A binder to this site on a transcriptional regulator from Alphaproteobacteria faced a mixed chemical problem. The surface, partly helix and partly loop, set hydroxyl groups and exposed backbone beside aliphatic and basic side chains, so that covering its nonpolar atoms also meant finding partners for polar ones. The binder was a nanobody, numbered here sequentially along its chain, as is the target. All structures and outcomes were computed rather than measured, with binding judged from the modelled interfaces.

Target sequence: MLSGIQIKMARSALDWSLKDLADACGLSEKTIRRLESERMIQSTTVKTLTLVKSTLEAAGIEFLGTPDDRPGIRIGRPSSKCE

Starting nanobody: EVQLQESGGGLVQAGGSLRLSCAASGRTISSYTMGWFRQAPGKEREFVAEIDSSDGTTYYADSVKGRFTISRDNAKNTVYLQMNSLKPEDTAVYYCAAVDDDDDFYSYWGQGTQVTVSS

Computed backbone of the complex, before any changes:
């Protein structure tokens, strides 16, 4: 679904701290730190992963590839077309 | 601590059905998020199904949606995975798992039960 490095890339592209992403998701900084570790993300609930992914997508991130095949991001604009 | 024991695996023909059970001991699982994962030989462990602790919302991997159903029986402290319309690609060891005390990460795992689907 998503790799820790993709989350870290997205957060960095937005110039967000761990606290900024945590606040945006309604999660703790500890949870975000653990998600960015490759080991812990494999054990994360789908509810939590979905929340983080959708939060970053709403902020303008497009996730590319897969955790196993050229994981990456594309940077766009926040969801501005909802007007 | 919670301990998890899977059962119900076996050999089944394609198109068949199986129901896996995950009996929990040590703690009541009524407030725990529970999940099923699977691992085929030479592949990474993959998510199959999850049932949320708070509202009972279920989540499924795209490969199993419409065929598999996760459910919970709190009176028996047991979680089930009903697998219908089985395919050879469903062949794997199936693991039951329960969420960590932080409720975002699975930290309790069973030993697994083998499901083999023949063509």
């Amino acid at each position: 679904m998503l790799s820790g490095i993709q989350i870290k890339m997205a957060r960095s592209a937005l110039d967000w701290s761990l606290k900024d992403l945590a606040d945006a998701c309604g999660l703790s900084e500890k949870t975000i730190r653990r998600l960015e570790s490759e080991r812990m993300i494999q054990s994360t609930t789908v509810k939590t992963l979905t929340l983080v992914k959708s939060t970053l997508e709403a902020a303008g991130i497009e996730f590319l590839g897969t955790p196993d095949d050229r994981p990456g991001i594309r940077i766009g604009r926040p969801s501005s077309k909802c007007e | 601590e919670v301990q998890l024991q899977e059962s119900g695996g076996g050999l089944v023909q394609a198109g068949g059905s199986l129901r896996l059970s995950c009996a929990a001991s040590g703690r009541t699982i009524s407030s725990y998020t529970m999940g099923w994962f699977r691992q085929a030989p030479g592949k990474e462990r993959e998510f199959v199904a999850e049932i949320d602790s708070s509202d009972g919302t279920t989540y499924y991997a795209d490969s199993v949606k419409g065929r598999f159903t996760i459910s919970r029986d709190n009176a028996k402290n047991t979680v089930y995975l009903q697998m219908n319309s089985l395919k050879p690609e469903d062949t794997a060891v199936y693991y039951c798992a329960a969420v960590d005390d932080d409720d975002d990460f699975y930290s309790y795992w069973g030993q697994g039960t083998q499901v083999t689907v023949s063509s």

Each variant was made from, and compared with, the best design so far, called the incumbent.

## Variant 1

Introduced into the starting design, D102Y/D104Y/Y106N greatly impaired predicted binding. In the binder's CDR3, Asp104 had hydrogen-bonded to target Thr31 and Thr48, and Tyr106 had lain against Ser43 and Thr45, while Asp102 had no stable partner. The variant could not be placed reliably, perhaps through added bulk at 104 or the lost ring at 106.

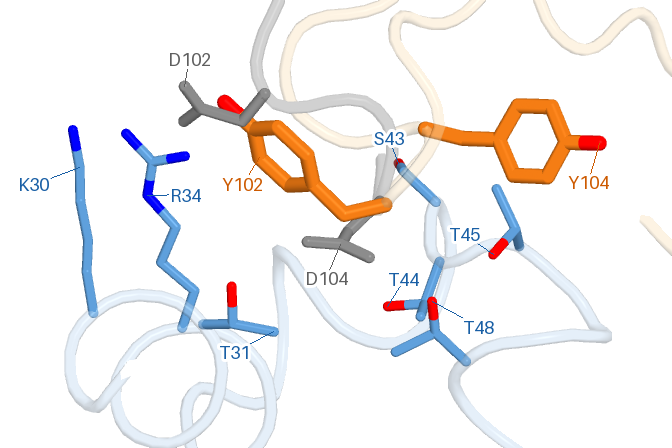
D104Y and D102Y near target Thr31 and Thr48, overlaid on the earlier pose, with old side chains gray, new ones orange and target residues blue. Dashes in these pictures mark polar contacts in a single prediction; only those that persist from model to model count as bonds in the text.

## Variant 2

S54R/D102G/D104N left the binder's modelled hold tighter, and the variant became the incumbent. Asn104 kept the aspartate's hydrogen bonds to target Thr31, Thr48 and the Thr45 backbone, suggesting that the charge was dispensable. Neither Arg54 in CDR2 nor Gly102 engaged the target steadily, so the contacts did not explain the gain.

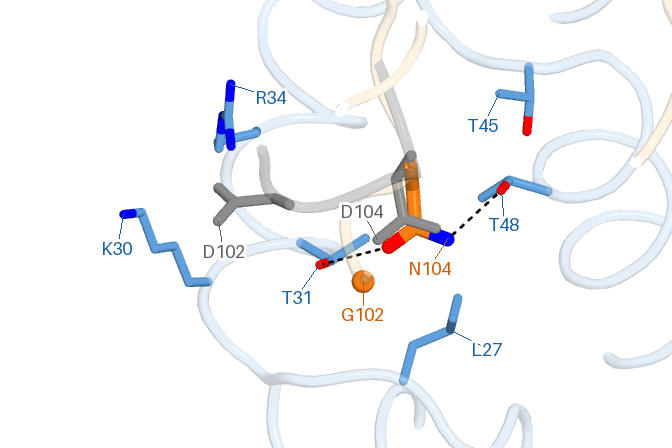
D104N and D102G with target Thr31, Thr45 and Thr48.

## Variant 3

In silico, the affinity of Y59E/Y106R declined steeply. Binder Tyr59 in CDR2 had covered target Val46 and Lys47, and Tyr106 the loop from Ser43 to Thr45. No dependable complex emerged, possibly because flexible, charged side chains were poor substitutes for flat rings.

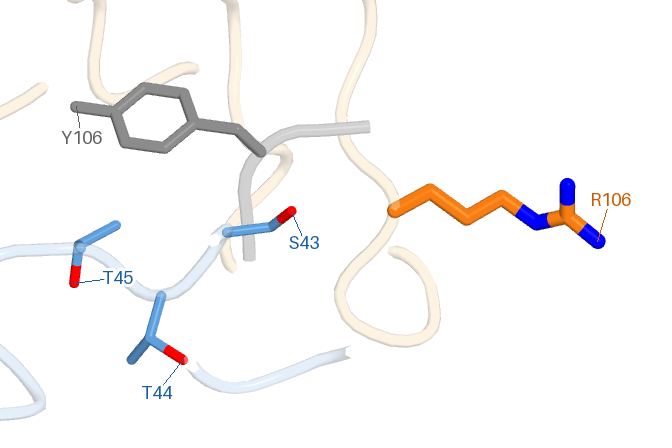
Y106R beside target Ser43, Thr44 and Thr45, overlaid on the earlier pose.

## Variant 4

The predicted binding of Y59V/V99I fell far short of the incumbent's, and its orientation was uncertain. Valine at 59 may have been too short to reach target Val46 and Lys47, although enlarging Val99 in CDR3 could also have crowded its partner, Thr45.

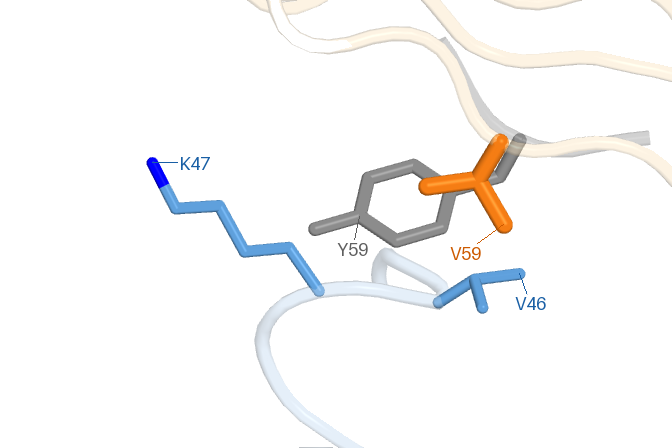
Y59V with target Val46 and Lys47.

## Variant 5

Of the incumbent and T33S/E50H/F105W/Y106Q, the better predicted binder was by far the incumbent. Binder Glu50 in CDR2 had hydrogen-bonded to the backbone of target Val46 and Lys47, and Phe105 in CDR3 had nestled among Thr31, Arg34, Leu35, Met40 and Thr44. Thr33 in CDR1 had only grazed Thr45. With Tyr106 also replaced and no clear pose, the cause could not be isolated.

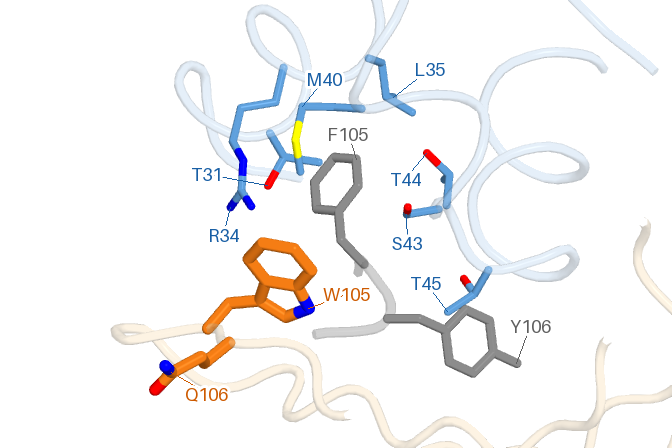
F105W and Y106Q near target Arg34, Leu35 and Ser43, overlaid on the earlier pose.

## Variant 6

Y59E/F105S/Y106S, set against the incumbent, was a much weaker predicted binder, with no settled position on the target. The mutations removed the rings that covered target Val46 and Lys47, the patch around Leu35, and the Ser43 loop. Their polar replacements presumably buried too little surface.

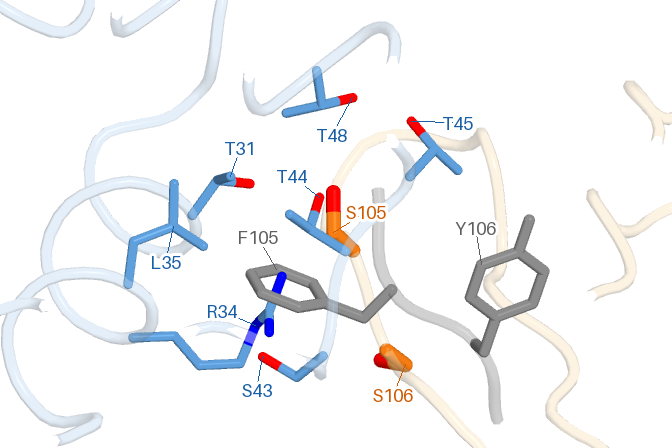
F105S and Y106S with target Thr31, Leu35, Ser43 and Thr45.

## Variant 7

Swapped into the incumbent, S30R/D100E/D101I/Y106W boosted predicted binding and was carried forward. Trp106 preserved the tyrosine's contacts and added a hydrogen bond to the backbone of target Thr44, an interaction suited to an indole NH. Binder Asn104 also gained a backbone hydrogen bond with Thr44, and framework Glu44 formed a salt bridge with target Arg39, while contacts from Val99 to Thr45 and Phe105 to Met40 lapsed. The other mutated residues found no stable partners, making tryptophan a plausible but unisolated contributor.

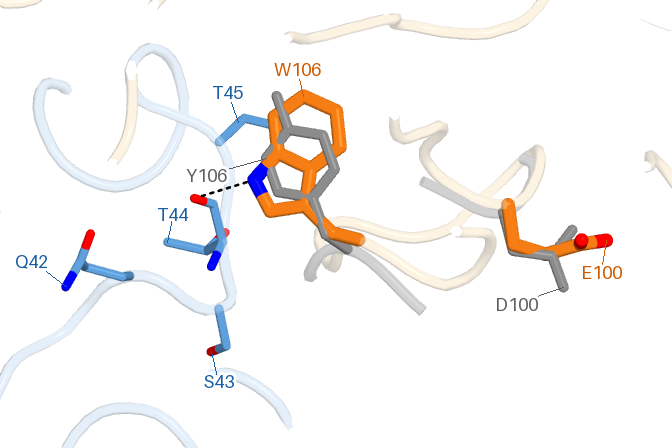
Y106W and D100E with target Gln42, Ser43, Thr44 and Thr45.

## Variant 8

D52N/Y59T/F105M/W106V left the predicted hold far looser, and the complex poorly defined. Binder Asp52 in CDR2 had formed a salt bridge with target Lys47, which neutral asparagine could not reproduce. The aromatic faces at 59, 105 and 106 disappeared with it, so the losses could not be separated.

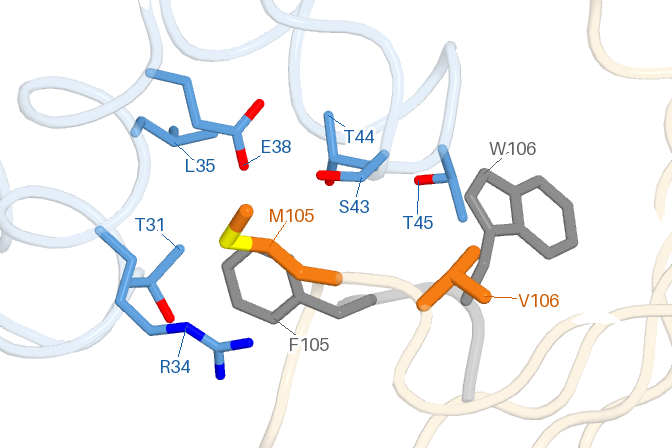
F105M and W106V with target Arg34, Leu35, Ser43 and Thr44.

## Variant 9

The computed affinity of N104F/W106L dropped sharply, and no trustworthy pose was found. Phenylalanine had no polar group to offer target Thr48 in place of the binder's Asn104 amide. Leucine lacked both the breadth of tryptophan and its donor for the Thr44 backbone. Hydrophobicity alone appeared insufficient for this polar stretch.

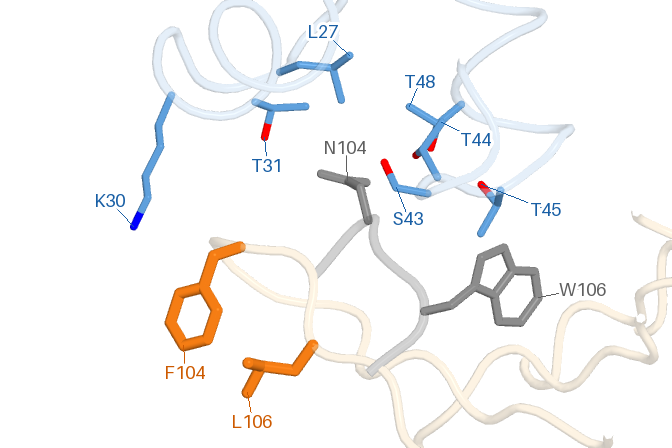
N104F and W106L near target Thr44, Thr45 and Thr48, overlaid on the earlier pose.

## Variant 10

E50N/N104S/W106H greatly underperformed the incumbent in predicted binding, and its placement was unresolved. All the new side chains could hydrogen-bond, but each was smaller than its predecessor. They may have fallen short of the Val46 and Lys47 backbone, Thr48 and the Thr44 backbone, respectively, on the target.

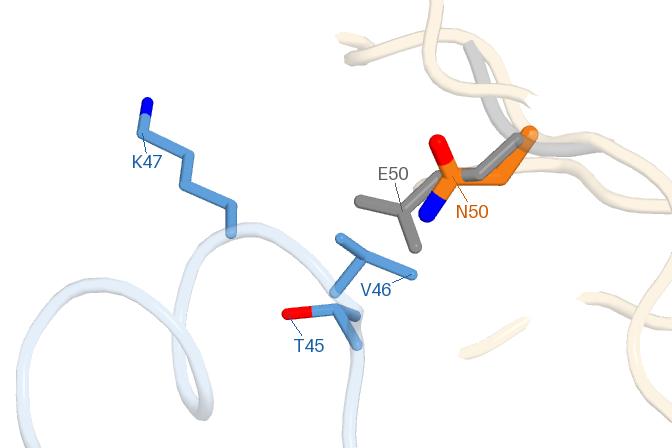
E50N beside target Thr45, Val46 and Lys47, overlaid on the earlier pose.

## Variant 11

Between Y59F/F105L and the incumbent, the prediction strongly favored the incumbent. Binder Phe59 still covered target Val46 and Lys47, but Leu105 retained only Arg34 and Ser43, losing Thr31, Leu35 and Thr44. This pointed to incomplete filling at 105, although a cost from the missing Tyr59 hydroxyl could not be excluded.

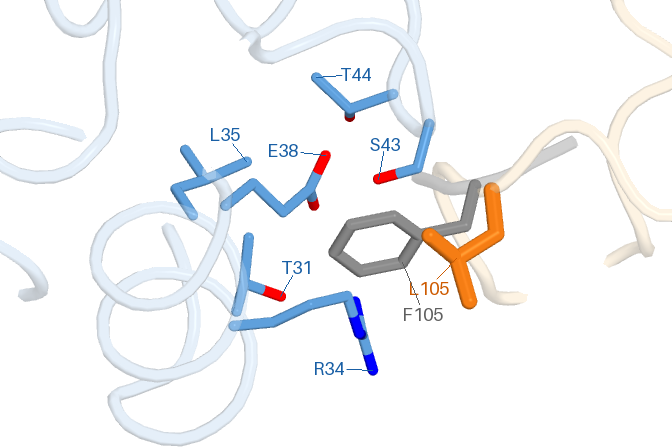
F105L with target Thr31, Arg34, Leu35 and Ser43.

## Variant 12

I101D/N104D/W106Y, which restored starting residues in CDR3, was a weaker predicted binder than the incumbent. Asp104 hydrogen-bonded to target Thr31 and Thr48, Asp101 remained unengaged, and the contacts from Val99 to Thr45 and Phe105 to Met40 returned. However, the hydrogen bonds to target Thr44 vanished, as did the salt bridge to Arg39, suggesting that these were worth more than the recovered packing.

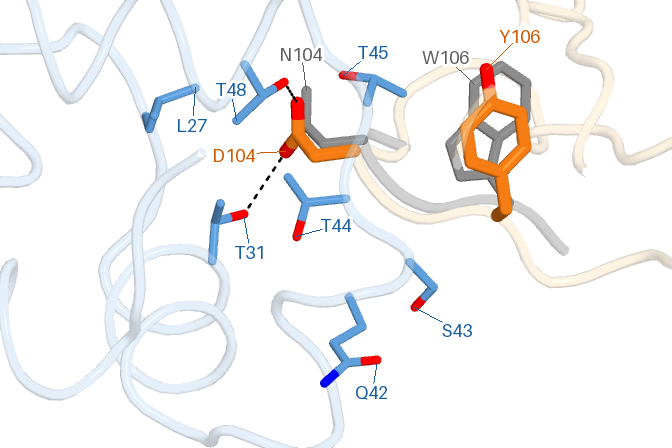
N104D and W106Y with target Thr31, Ser43, Thr44 and Thr48.

## Variant 13

Placed in the incumbent, E50T/F105Y severely impaired predicted binding and left the pose in doubt. Threonine was probably too short to inherit the glutamate's bonds to the backbone of target Val46 and Lys47. Tyrosine kept the ring at 105 but may have pushed a hydroxyl into the nonpolar surroundings of Leu35.

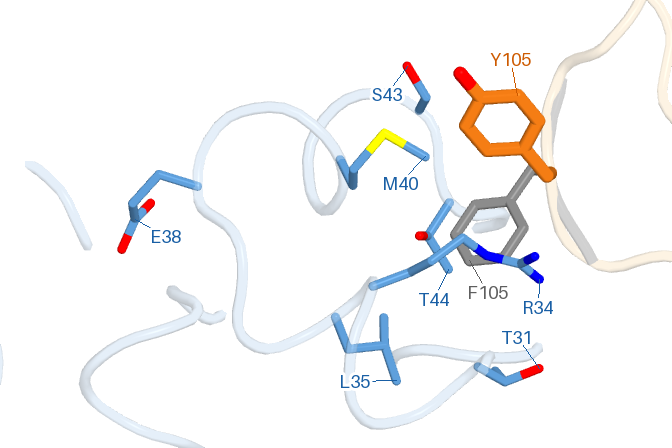
F105Y with target Thr31, Arg34, Leu35 and Met40.

## Variant 14

T33I/E50S/F105L loosened the modelled hold. Binder Ser50 made no lasting contact, Asp52 and Tyr59 both lost target Lys47, and Leu105 again reached only Arg34 and Ser43. Ile33 and Val99 now rested against Thr45, which may have compensated in part, but the contacts did not establish why the decline was milder than with Y59F/F105L.

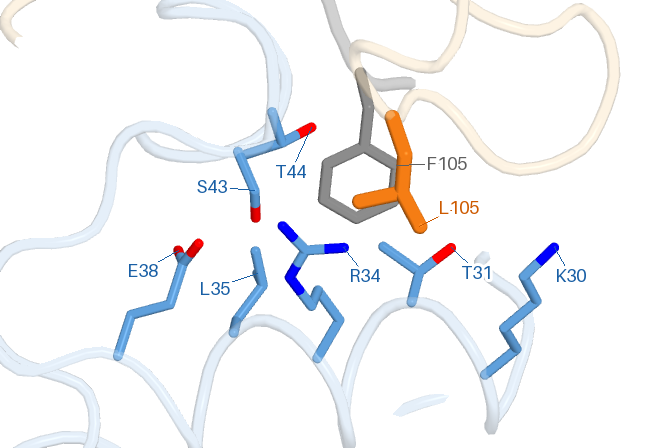
F105L with target Arg34, Leu35, Ser43 and Thr44.

## Variant 15

In silico, D52N/F105M bound far less well than the incumbent. Binder Asn52 merely brushed target Lys47, without a salt bridge, and Met105 kept Arg34, Ser43 and Thr44 but missed Thr31 and Leu35. Although Val99 regained Thr45, the Arg39 salt bridge and the hydrogen bonds from Asn104 to Thr44 and Thr48 were lost. Seemingly conservative mutations thus appeared to unsettle the wider interface.

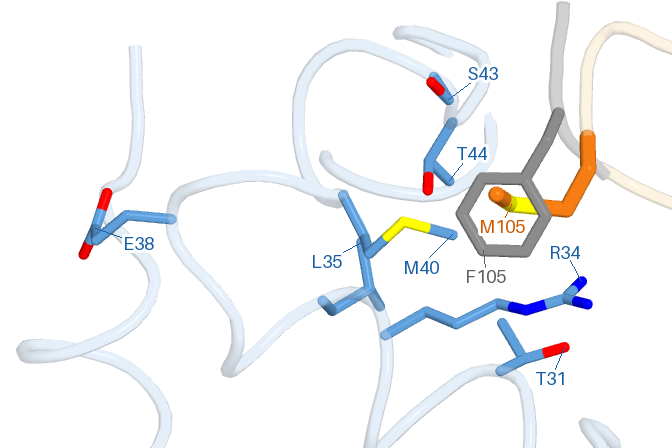
F105M with target Thr31, Arg34, Leu35 and Thr44.

## Variant 16

The predicted binding of N104V/W106H trailed the incumbent's by a wide margin, with no convincing arrangement of the chains. Valine's side chain could not hydrogen-bond to target Thr48, and histidine, although aromatic, offered less surface to the Ser43 loop than either tyrosine or tryptophan. Either change might have sufficed.

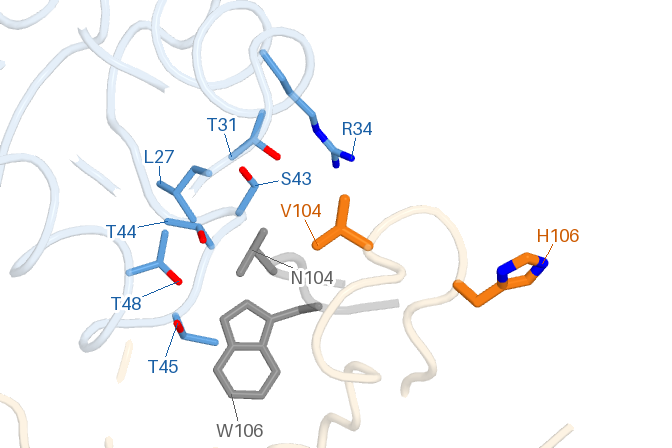
N104V and W106H near target Ser43, Thr45 and Thr48, overlaid on the earlier pose.

## Variant 17

Of T33I/E50G/Y59F and the incumbent, the latter was much the better predicted binder, and the variant docked ambiguously. Ile33 and Phe59 had each contacted the target in earlier variants. Suspicion therefore fell on Gly50, which left no side chain to meet the backbone of target Val46 and Lys47.

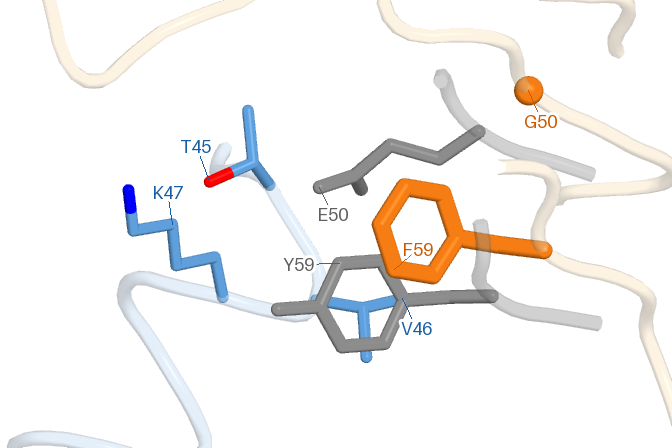
E50G and Y59F with target Thr45, Val46 and Lys47.

## Variant 18

T28S/S53G was a stronger predicted binder than the incumbent and replaced it. Neither position, in the binder's CDR1 and CDR2 respectively, touched the target consistently before or after mutation. The contacts offered no explanation, although smaller residues might have altered how these loops settled.

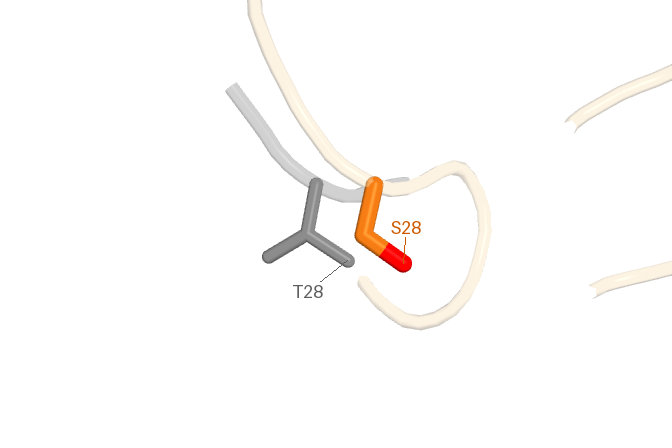
T28S, with no target residue close enough to be drawn.

## Variant 19

Introduced into this incumbent, Y59D/V99A/N104D greatly reduced predicted binding. Binder Asp59 kept target Val46 but lost Lys47, Asp104 kept its hydrogen bonds but lost Thr31, and Ala99, like valine, only skimmed Thr45. Binder Thr33 gained Thr45 and Asp55 gained a salt bridge to Lys47, but framework Arg45 and Phe47 lost their backbone hydrogen bonds with target Gln42. Since aspartate had been accommodated at 104 before, the missing ring at 59 was a plausible cause.

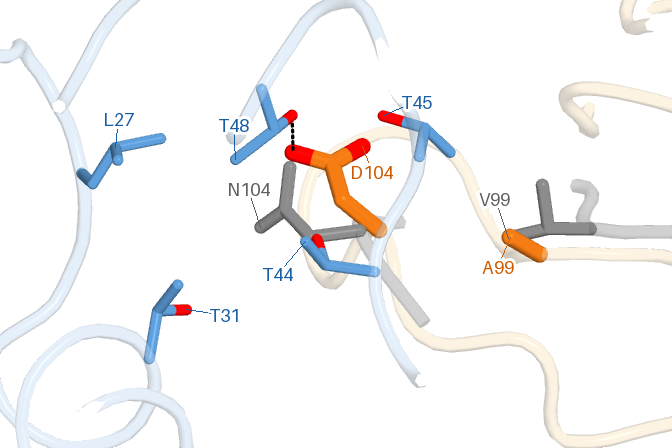
N104D and V99A with target Thr31, Thr45 and Thr48.

## The final design

The best design was variant 18, which combined S54R/D102G/D104N, S30R/D100E/D101I/Y106W and T28S/S53G. Its interface was modelled with confidence, and it was predicted to bind far better than the starting nanobody.

Final sequence: EVQLQESGGGLVQAGGSLRLSCAASGRSIRSYTMGWFRQAPGKEREFVAEIDGRDGTTYYADSVKGRFTISRDNAKNTVYLQMNSLKPEDTAVYYCAAVEIGDNFWSYWGQGTQVTVSS

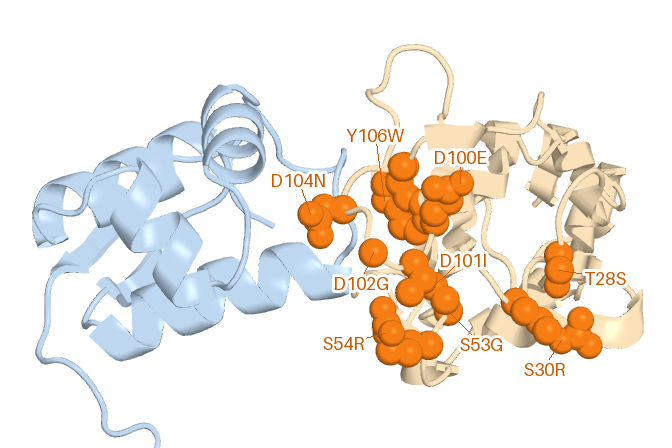
The final complex, with the target pale blue, the binder pale orange and side chains that differ from the start as orange spheres.

The predictions favored a binder that followed the target from Gln42 to Thr48, pairing with its backbone and covering its side chains. In CDR3 they favored a compact amide or carboxylate at 104, with asparagine retained, facing Thr31 and Thr48; phenylalanine at 105, against Thr31, Arg34 and Leu35; and a large aromatic at 106, preferably tryptophan, along Ser43 to Thr45. In CDR2 they favored Glu50 for the Val46 and Lys47 backbone, Asp52 for the Lys47 charge, and Tyr59 across both side chains. Framework Glu44, Arg45 and Phe47 extended the interface to target Arg39, Gln42 and Val46.

Because mutations always came in groups, these preferences remained inferences. The changes to avoid, on this modelled evidence, were shortening Glu50, neutralizing Asp52, replacing Tyr59 or Phe105 even conservatively, making position 104 hydrophobic, and giving up the large ring at 106.